# Fitting a nanobody to the helical face of a DUF2299 protein

The surface this nanobody covers is mostly helical, a patch of tyrosines and aliphatic side chains bordered by acids and lysines. It belongs to a DUF2299 domain-containing protein from Thermococcus. Every structure and outcome here comes from computation, and none from experiment.

Target sequence: MAGTHETIEVIKGIIHILEQAKMPSGIHIENSRDVTVEGNILINCGIEVKNSEKVEVFANRVDDKTRGEVIELLYDLIALLKYQPRDRSKIKEVLSKIKQIAEPVYYALISVSTLKDIMGL

Starting nanobody: EVQLVESGGGLVQPGGSLRLSCAASGRTSSIYAMGWYRQAPGKGRELVAGITSRRDITGYADSVKGRFTISRDNAKNTLYLQMNSLRPEDTAVYYCAFIERYRTEFDAEDVDYWGQGTLVTVSS

Here is the predicted structure of the unmutated complex.
């Protein structure tokens, strides 16, 4: 399939960016003192503390599951392109899941690859 | 740790069929892909068929397409290879393989867990 190798390389590039990305800050404390961070549930983000004193951080929970799910979906997309490239419905299903949970990644994929043609856009 | 045990190998005539099974035990929740590899005498291990754990994306070596079918039973942690229309060149030791890390290439060096192997001999 023409362009399949190039499309796979684009996907690999996106995976690399996601694997190297730092967890973004959901709670940022800077130039502060006497701050307590407690009982928060942080989804795909963390706690960043800079230039601060007497900061107490306890009973918080971090969930980086969405980034992991996007990476897995991107590997599945590569596997589909290599081994089942004619299964357009399954390719569309994976792309739709990426759009649902990581819309910027979806638009990056369809703007710079042959996946736009598969989606009929 | 994952432990893999193959079964179902044996002697069969050309044109015959065999079904290989691989029973997995241990912590399998982190497995990305599973597959069957084979090694003929004097050769390296080559991928025969693979399947991803979440979406069951299957791939086959060109030499076995249309004749072999990989499948699995998640409830029993069992991987299968249905081998039909067997040929003498299919003679090899067949290995079950589990791959824990995400990969785009499935060479033998990328495999994290191997079974012990089961011998398939196709001969008149």
């Amino acid at each position: 399939m023409a362009g399949t190798h190039e499309t796979i390389e684009v996907i690999k590039g996106i995976i690399h960016i996601l694997e190297q990305a730092k967890m973004p800050s959901g709670i940022h404390i800077e130039n502060s003192r006497d701050v307590t961070v407690e009982g928060n549930i942080l989804i795909n983000c963390g706690i960043e503390v800079k230039n601060s004193e007497k900061v107490e951080v306890f009973a918080n929970r971090v969930d980086d599951k969405t980034r992991g799910e996007v990476i897995e979906l991107l590997y599945d997309l590569i596997a589909l392109l290599k081994y089942q490239p004619r299964d357009r419905s399954k390719i569309k299903e994976v792309l739709s899941k990426i759009k649902q949970i990581a819309e910027p990644v979806y638009y990056a994929l369809i703007s710079v690859s042959t996946l736009k043609d598969i989606m009929g856009l | 740790e994952v432990q893999l045990v193959e079964s179902g190998g044996g002697l069969v005539q050309p044109g015959g069929s065999l079904r290989l099974s691989c029973a997995a035990s241990g912590r399998t929740s982190s497995i990305y892909a599973m597959g069957w590899y084979r090694q003929a005498p004097g050769k390296g291990r080559e991928l025969v068929a693979g399947i991803t754990s979440r979406r069951d994306i299957t791939g086959y070596a060109d030499s076995v397409k249309g004749r072999f079918t990989i499948s699995r039973d998640n409830a029993k942690n069992t991987l299968y290879l249905q081998m039909n229309s067997l040929r003498p060149e299919d003679t090899a030791v067949y290995y079950c393989a589990f791959i824990e890390r995400y990969r785009t290439e499935f060479d033998a060096e990328d495999v994290d867990y191997w079974g012990q192997g089961t011998l398939v001999t196709v001969s008149s």

Residues are numbered sequentially along each chain, without an antibody numbering scheme. The binder makes contact mainly through its second and third binding loops, CDR2 and CDR3, with some help from CDR1. Each variant is built on and compared with the template, the best design so far, which is initially the starting nanobody.

## The loops around target Tyr75 and Asp76

Arg55Pro with Thr104Ile gives a large predicted loss. In the template, binder Arg55 forms a salt bridge with target Asp76, while Thr104 rests against target Lys12, Tyr75 and Ile78. Proline removes the charge and isoleucine adds bulk, but the variant cannot be placed reliably, so its new contacts are unknown.

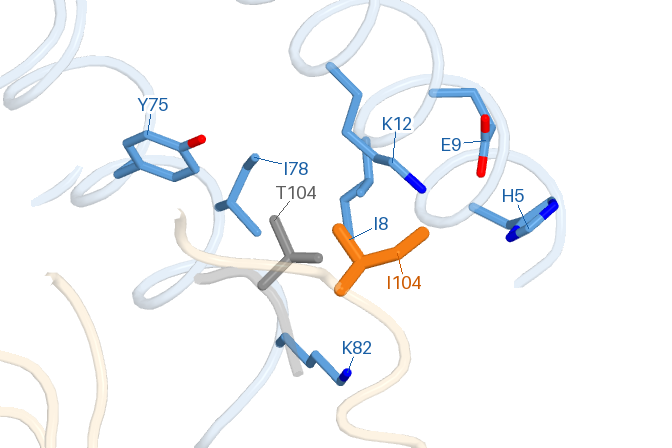
Thr104Ile near target Lys12, Tyr75, Ile78 and Lys82, with the old side chain gray, the new one orange and target residues blue. Here and below, any dashes link polar atoms that lie close in one sampled model; the description keeps to bonds found in a majority of the models.

Combining Arg55Lys, Asp56Ile and Thr104Ser makes the nanobody much less likely to bind, by the model. No dependable complex emerges. Lysine keeps the charge facing target Asp76 but lacks arginine's broad hydrogen-bonding head, and serine drops a methyl group near target Tyr75. Binder Asp56 has little contact to lose.

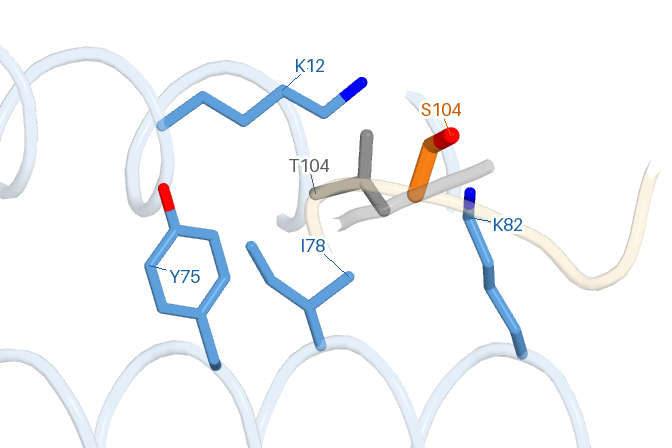
Thr104Ser among target Lys12, Tyr75, Ile78 and Lys82.

Tyr32Asp and Gly59Leu together bring a steep predicted loss. Binder Tyr32 leans on target Tyr75, and Gly59 grazes target Tyr83. The new arrangement is uncertain, though aspartate could be repelled by nearby target acids and leucine could crowd the loop.

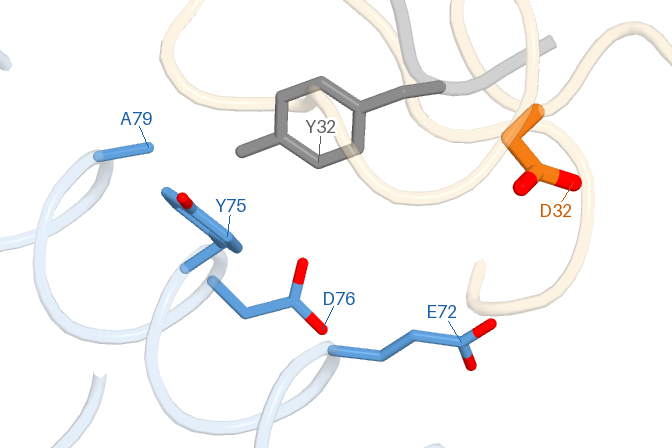
Tyr32Asp beside target Glu72, Tyr75 and Asp76.

## The acidic edge at target Glu72

For Thr52Gln plus Arg54Tyr, the predicted loss is large. Binder Arg54 pairs with target Glu72, a salt bridge that neutral tyrosine cannot make, while Thr52 only brushes target Asp76. The missing charge is a plausible cause, although there is no trustworthy structure to check.

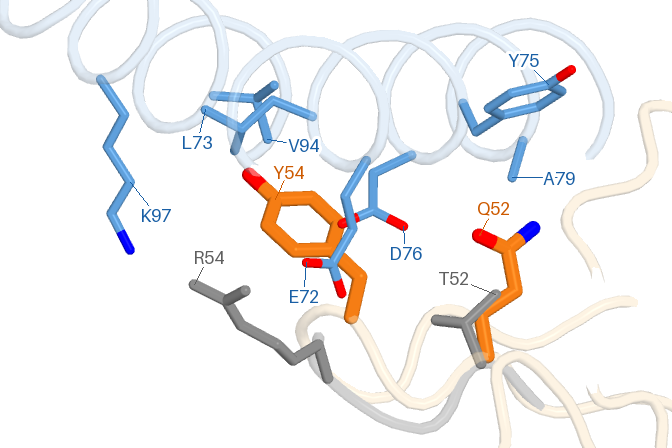
Arg54Tyr and Thr52Gln overlaid on the template's pose, near target Glu72, Tyr75 and Asp76.

A variant carrying Arg54Tyr, Ile57Val and Arg103Leu is far less likely to bind, by the model. Its placement is unresolved. Besides giving up the same salt bridge, it shortens binder Ile57, which nestles against target Asp76, Ala79, Leu80 and Gln84, and removes a charge that skims target Tyr75.

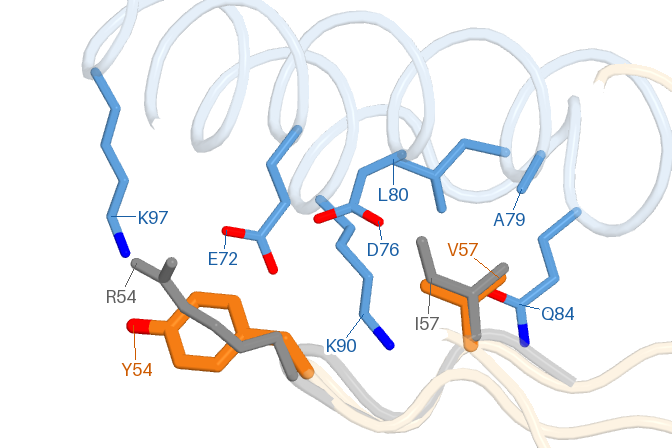
Arg54Tyr and Ile57Val laid onto the template's pose, with target Glu72, Asp76, Ala79 and Leu80.

Thr52Leu, Arg54Ser and Tyr102Val produce a heavy predicted loss. Binder Tyr102 spreads over target Ile71, Glu72 and Tyr75, an area valine is probably too small to cover, and serine cannot replace arginine's charge. With no clear binding mode, these effects cannot be separated from that of the added leucine.

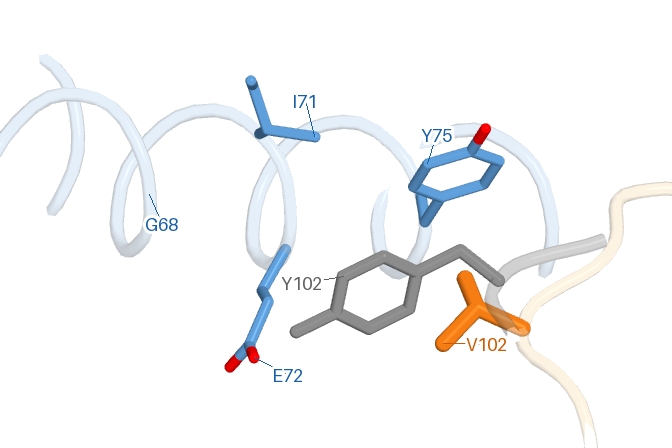
Tyr102Val facing target Ile71, Glu72 and Tyr75.

Pairing Arg55Pro with Tyr102Phe leaves the design much less likely to bind, by the model. It finds no convincing position on the target. Phenylalanine removes only a hydroxyl, whereas proline eliminates the bridge to target Asp76 and restricts the backbone, making it the likelier cause.

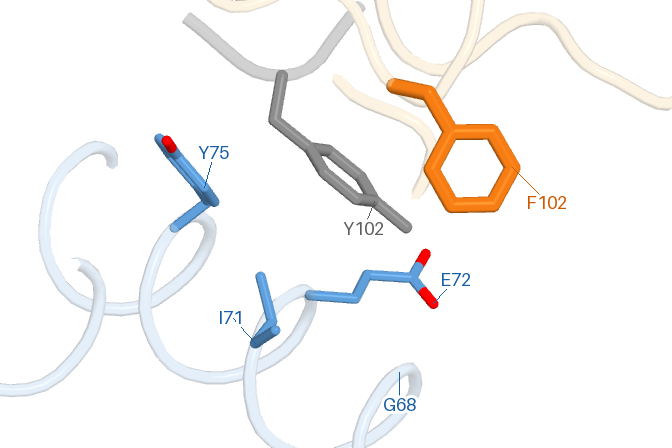
Tyr102Phe superimposed on the template's pose, by target Ile71, Glu72 and Tyr75.

With Tyr32Lys, Ile57Val and Tyr102Phe, the nanobody is about as likely to bind as before, by the model. Binder Lys32 and Phe102 make only glancing contacts, and Val57 keeps target Ala79, Leu80 and Gln84 but leaves Asp76. Meanwhile, binder Arg54 trades its bridge to target Glu72 for bridges to Glu69 and Asp76, perhaps offsetting the lost packing. The template stays unchanged.

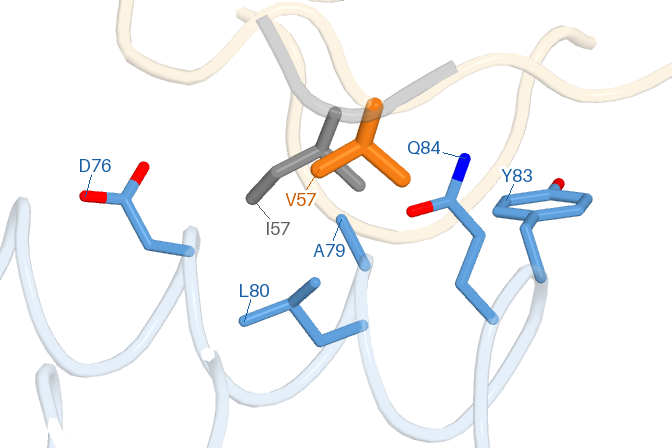
Ile57Val next to target Asp76, Ala79, Leu80 and Gln84.

## The stretch from target Tyr75 to Tyr83

Tyr32Phe with Thr104Val results in a large predicted loss. Both original binder residues lie against target Tyr75, and both replacements keep roughly the same shape while giving up a hydroxyl. The variant has no reliable structure, and the old contacts do not explain so sharp a drop.

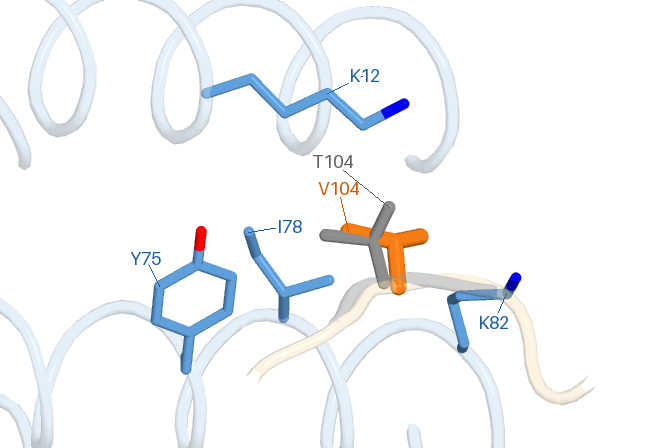
Thr104Val alongside target Lys12, Tyr75, Ile78 and Lys82.

Arg54Tyr, Tyr102Trp and Arg103Tyr make binding far less likely, by the model. The bridge to target Glu72 is forfeited, and bulky rings arrive at positions facing target Tyr75. Lost charge and crowding could both matter, but the complex is too uncertain to tell.

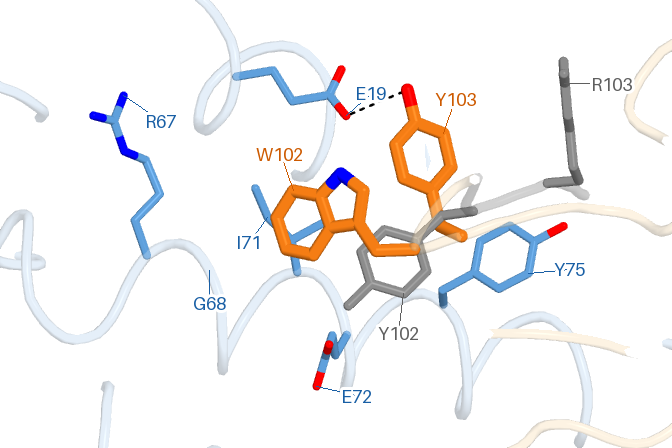
Tyr102Trp and Arg103Tyr near target Glu19, Ile71, Glu72 and Tyr75.

The set Tyr32Arg, Thr58Met and Phe106Met gives a severe predicted loss. Binder Thr58 hydrogen-bonds to target Gln84, while Tyr32 and Phe106 meet target Tyr75 and Tyr83, respectively. Flexible chains may be poor substitutes for that hydroxyl and those rings, though where they would settle is unclear.

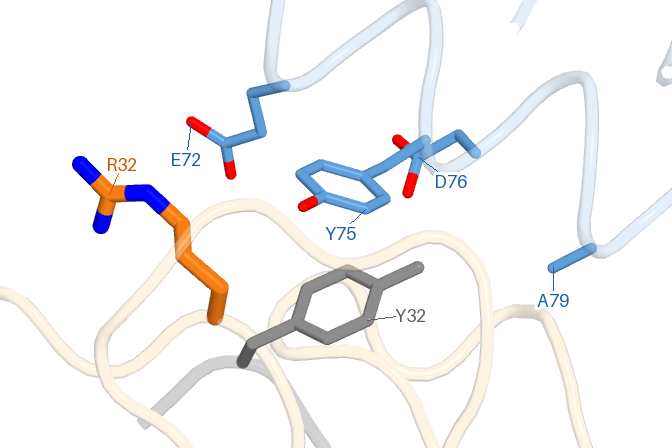
Tyr32Arg with target Glu72, Tyr75, Asp76 and Ala79.

Tyr102Phe, Thr104Gly and Asp107Arg yield a predicted gain. Binder Phe102 now sits on target Ala79, and Gly104 keeps only light contacts, losing the backbone hydrogen bond to target Lys82. Binder Arg103 settles onto target Tyr75 as Tyr32 leaves it, and binder Phe106 adds a backbone hydrogen bond to target Tyr83. Glycine may let CDR3 reseat itself, while Arg107, with no lasting contact, might act through charge or loop shape. No edit can be credited alone, and all three enter the template.

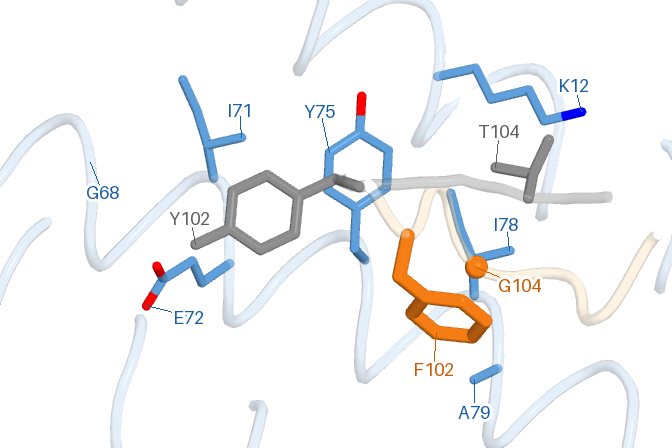
Thr104Gly and Tyr102Phe around target Lys12, Tyr75, Ile78 and Ala79.

## The charged rim and the patch at target Ala79

Arg55Lys, Phe102Thr and Glu105Lys cause a large predicted loss against this template. Binder Glu105 bridges target Lys12 and Lys82, so reversing its charge probably turns attraction into repulsion. The other edits alter the partner of target Asp76 and take the ring off target Ala79. No credible complex is found.

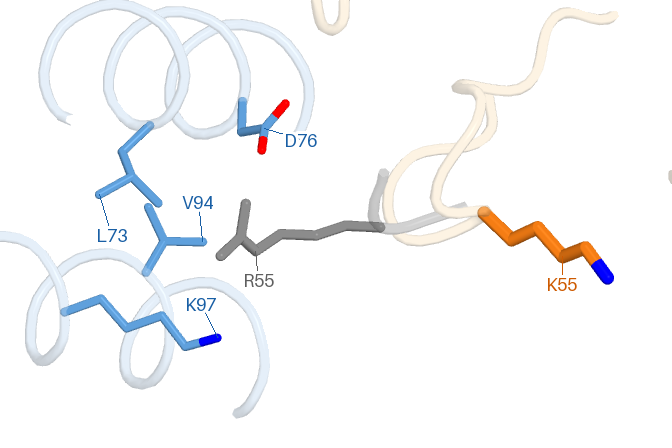
Arg55Lys placed on the template's pose, near target Leu73, Asp76, Val94 and Lys97.

After Asp56Arg and Phe106Leu, the design is much less likely to bind, by the model. Binder Leu106 still touches target Tyr83 but lacks the backbone hydrogen bond, and binder Glu105 loses its packing against target Lys82. Binder Arg56 brings a like charge to the fringe of target Lys90. These modest shifts may explain only part of the drop.

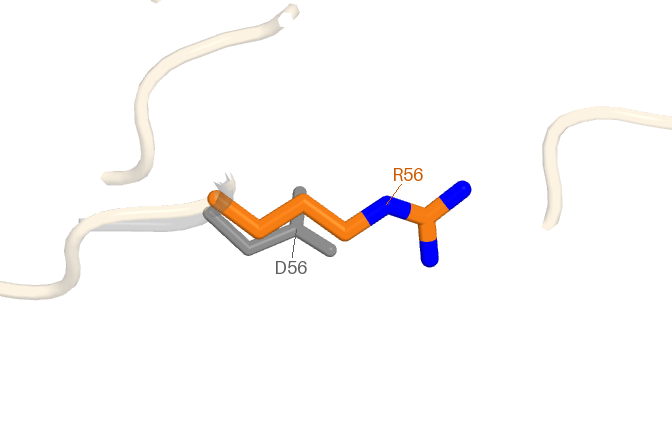
Asp56Arg, with no target residue near enough to be drawn.

Arg54Gly together with Gly104Phe leads to a major predicted loss. One edit deletes the bridge to target Glu72, and the other puts a ring where glycine skims target Tyr75, Ile78 and Ala79. Crowding is plausible, although the variant's own geometry is undetermined.

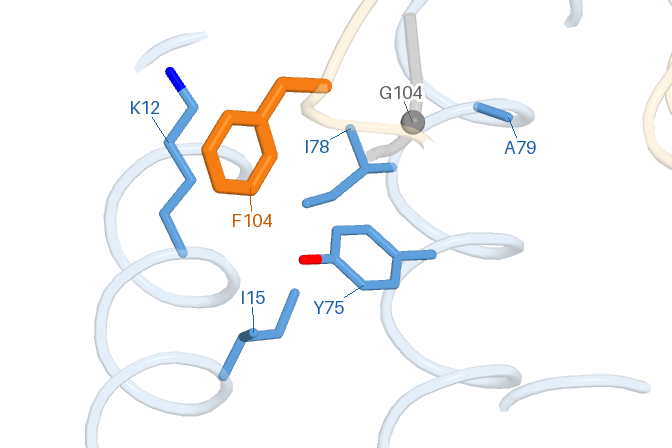
Gly104Phe amid target Lys12, Ile15, Tyr75, Ile78 and Ala79.

Introducing Ile57Lys and Phe106Met makes binding far less likely, by the model. Binder Ile57 covers target Ala79 and Leu80, a nonpolar spot that may resist a charge, and methionine offers target Tyr83 no aromatic partner. Both explanations remain inferences without a well-defined complex.

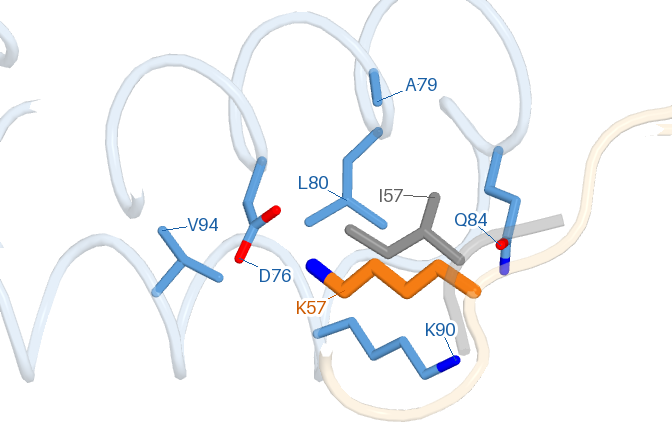
Ile57Lys overlaid on the template's pose, beside target Asp76, Ala79 and Leu80.

With Tyr32Lys and Ile57Thr, the nanobody is more likely to bind, by the model. Binder Lys32 lightly reaches target Glu72, where the template's tyrosine has no steady contact. Binder Thr57, branched like isoleucine but smaller, holds target Ala79 and Leu80 while releasing Asp76. Binder Arg54 switches its bridge from target Glu72 to Glu69, as it does in the variant containing Tyr32Lys and Ile57Val, so the edits may cooperate to reposition it. Both are carried into the template.

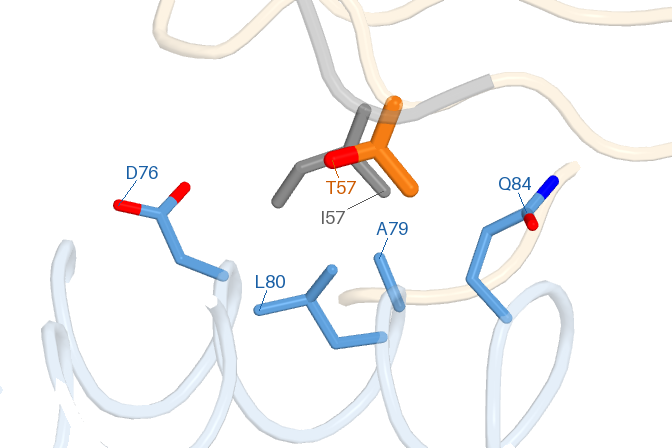
Ile57Thr against target Asp76, Ala79, Leu80 and Gln84.

Arg103Asn, Gly104Phe and Phe106Ile amount to a large predicted loss. They replace the binder side chains resting on target Tyr75 and Tyr83 and add bulk between them. That could unseat CDR3, though the model offers no firm picture of the result.

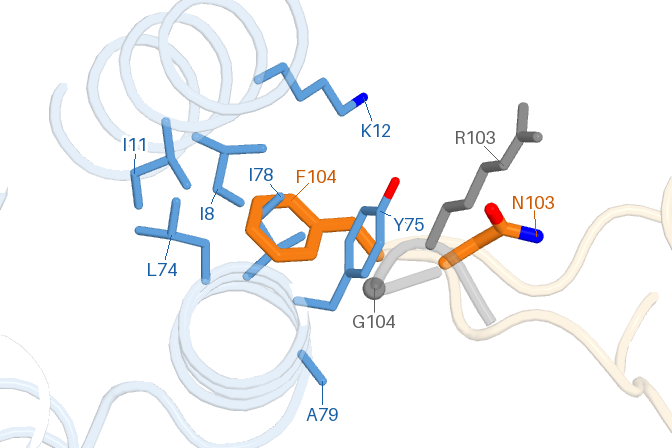
Gly104Phe and Arg103Asn set onto the template's pose, near target Lys12, Tyr75, Ile78 and Ala79.

## The whole interface

The best design carries Tyr32Lys, Ile57Thr, Tyr102Phe, Thr104Gly and Asp107Arg. By the model, it is far more likely to bind than the starting nanobody, and its interface is predicted with confidence.

Final nanobody: EVQLVESGGGLVQPGGSLRLSCAASGRTSSIKAMGWYRQAPGKGRELVAGITSRRDTTGYADSVKGRFTISRDNAKNTLYLQMNSLRPEDTAVYYCAFIERFRGEFRAEDVDYWGQGTLVTVSS

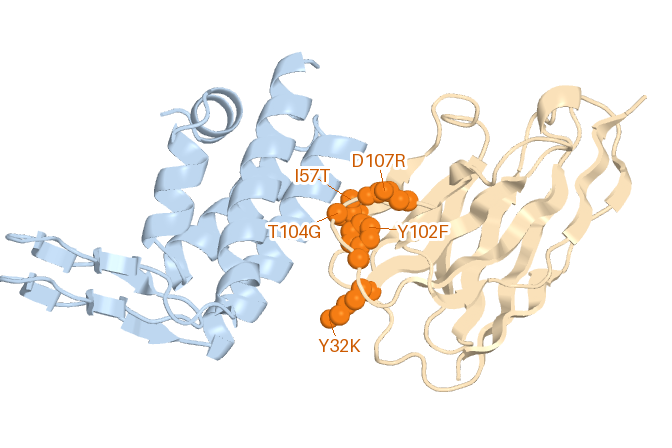
The final complex, with the target pale blue, the binder pale orange and side chains that differ from the start as orange spheres.

The predictions favor matching charges around the rim. Binder Arg54 bridges target Glu69 and Asp76, and binder Arg55 shares that aspartate. In CDR3, Arg101 pairs with target Glu19, and Glu105 with target Lys12 and Lys82.

Within that rim, they favor a compact, branched side chain at binder position 57 over target Ala79 and Leu80, and a hydrogen-bonding threonine at 58 for target Gln84. The preferred CDR3 has phenylalanines at 102 and 106, against target Ala79 and Tyr83, an arginine at 103 along target Tyr75, and glycine at 104.

Because every variant combines edits, the cautions are inferences. The predictions argue against replacing binder Arg54, Arg55 or Phe106, adding bulk at 104, or placing lysine at 57 or 105. They favor a binder that keeps its salt bridges and leaves its loops room to lie close to the helical surface.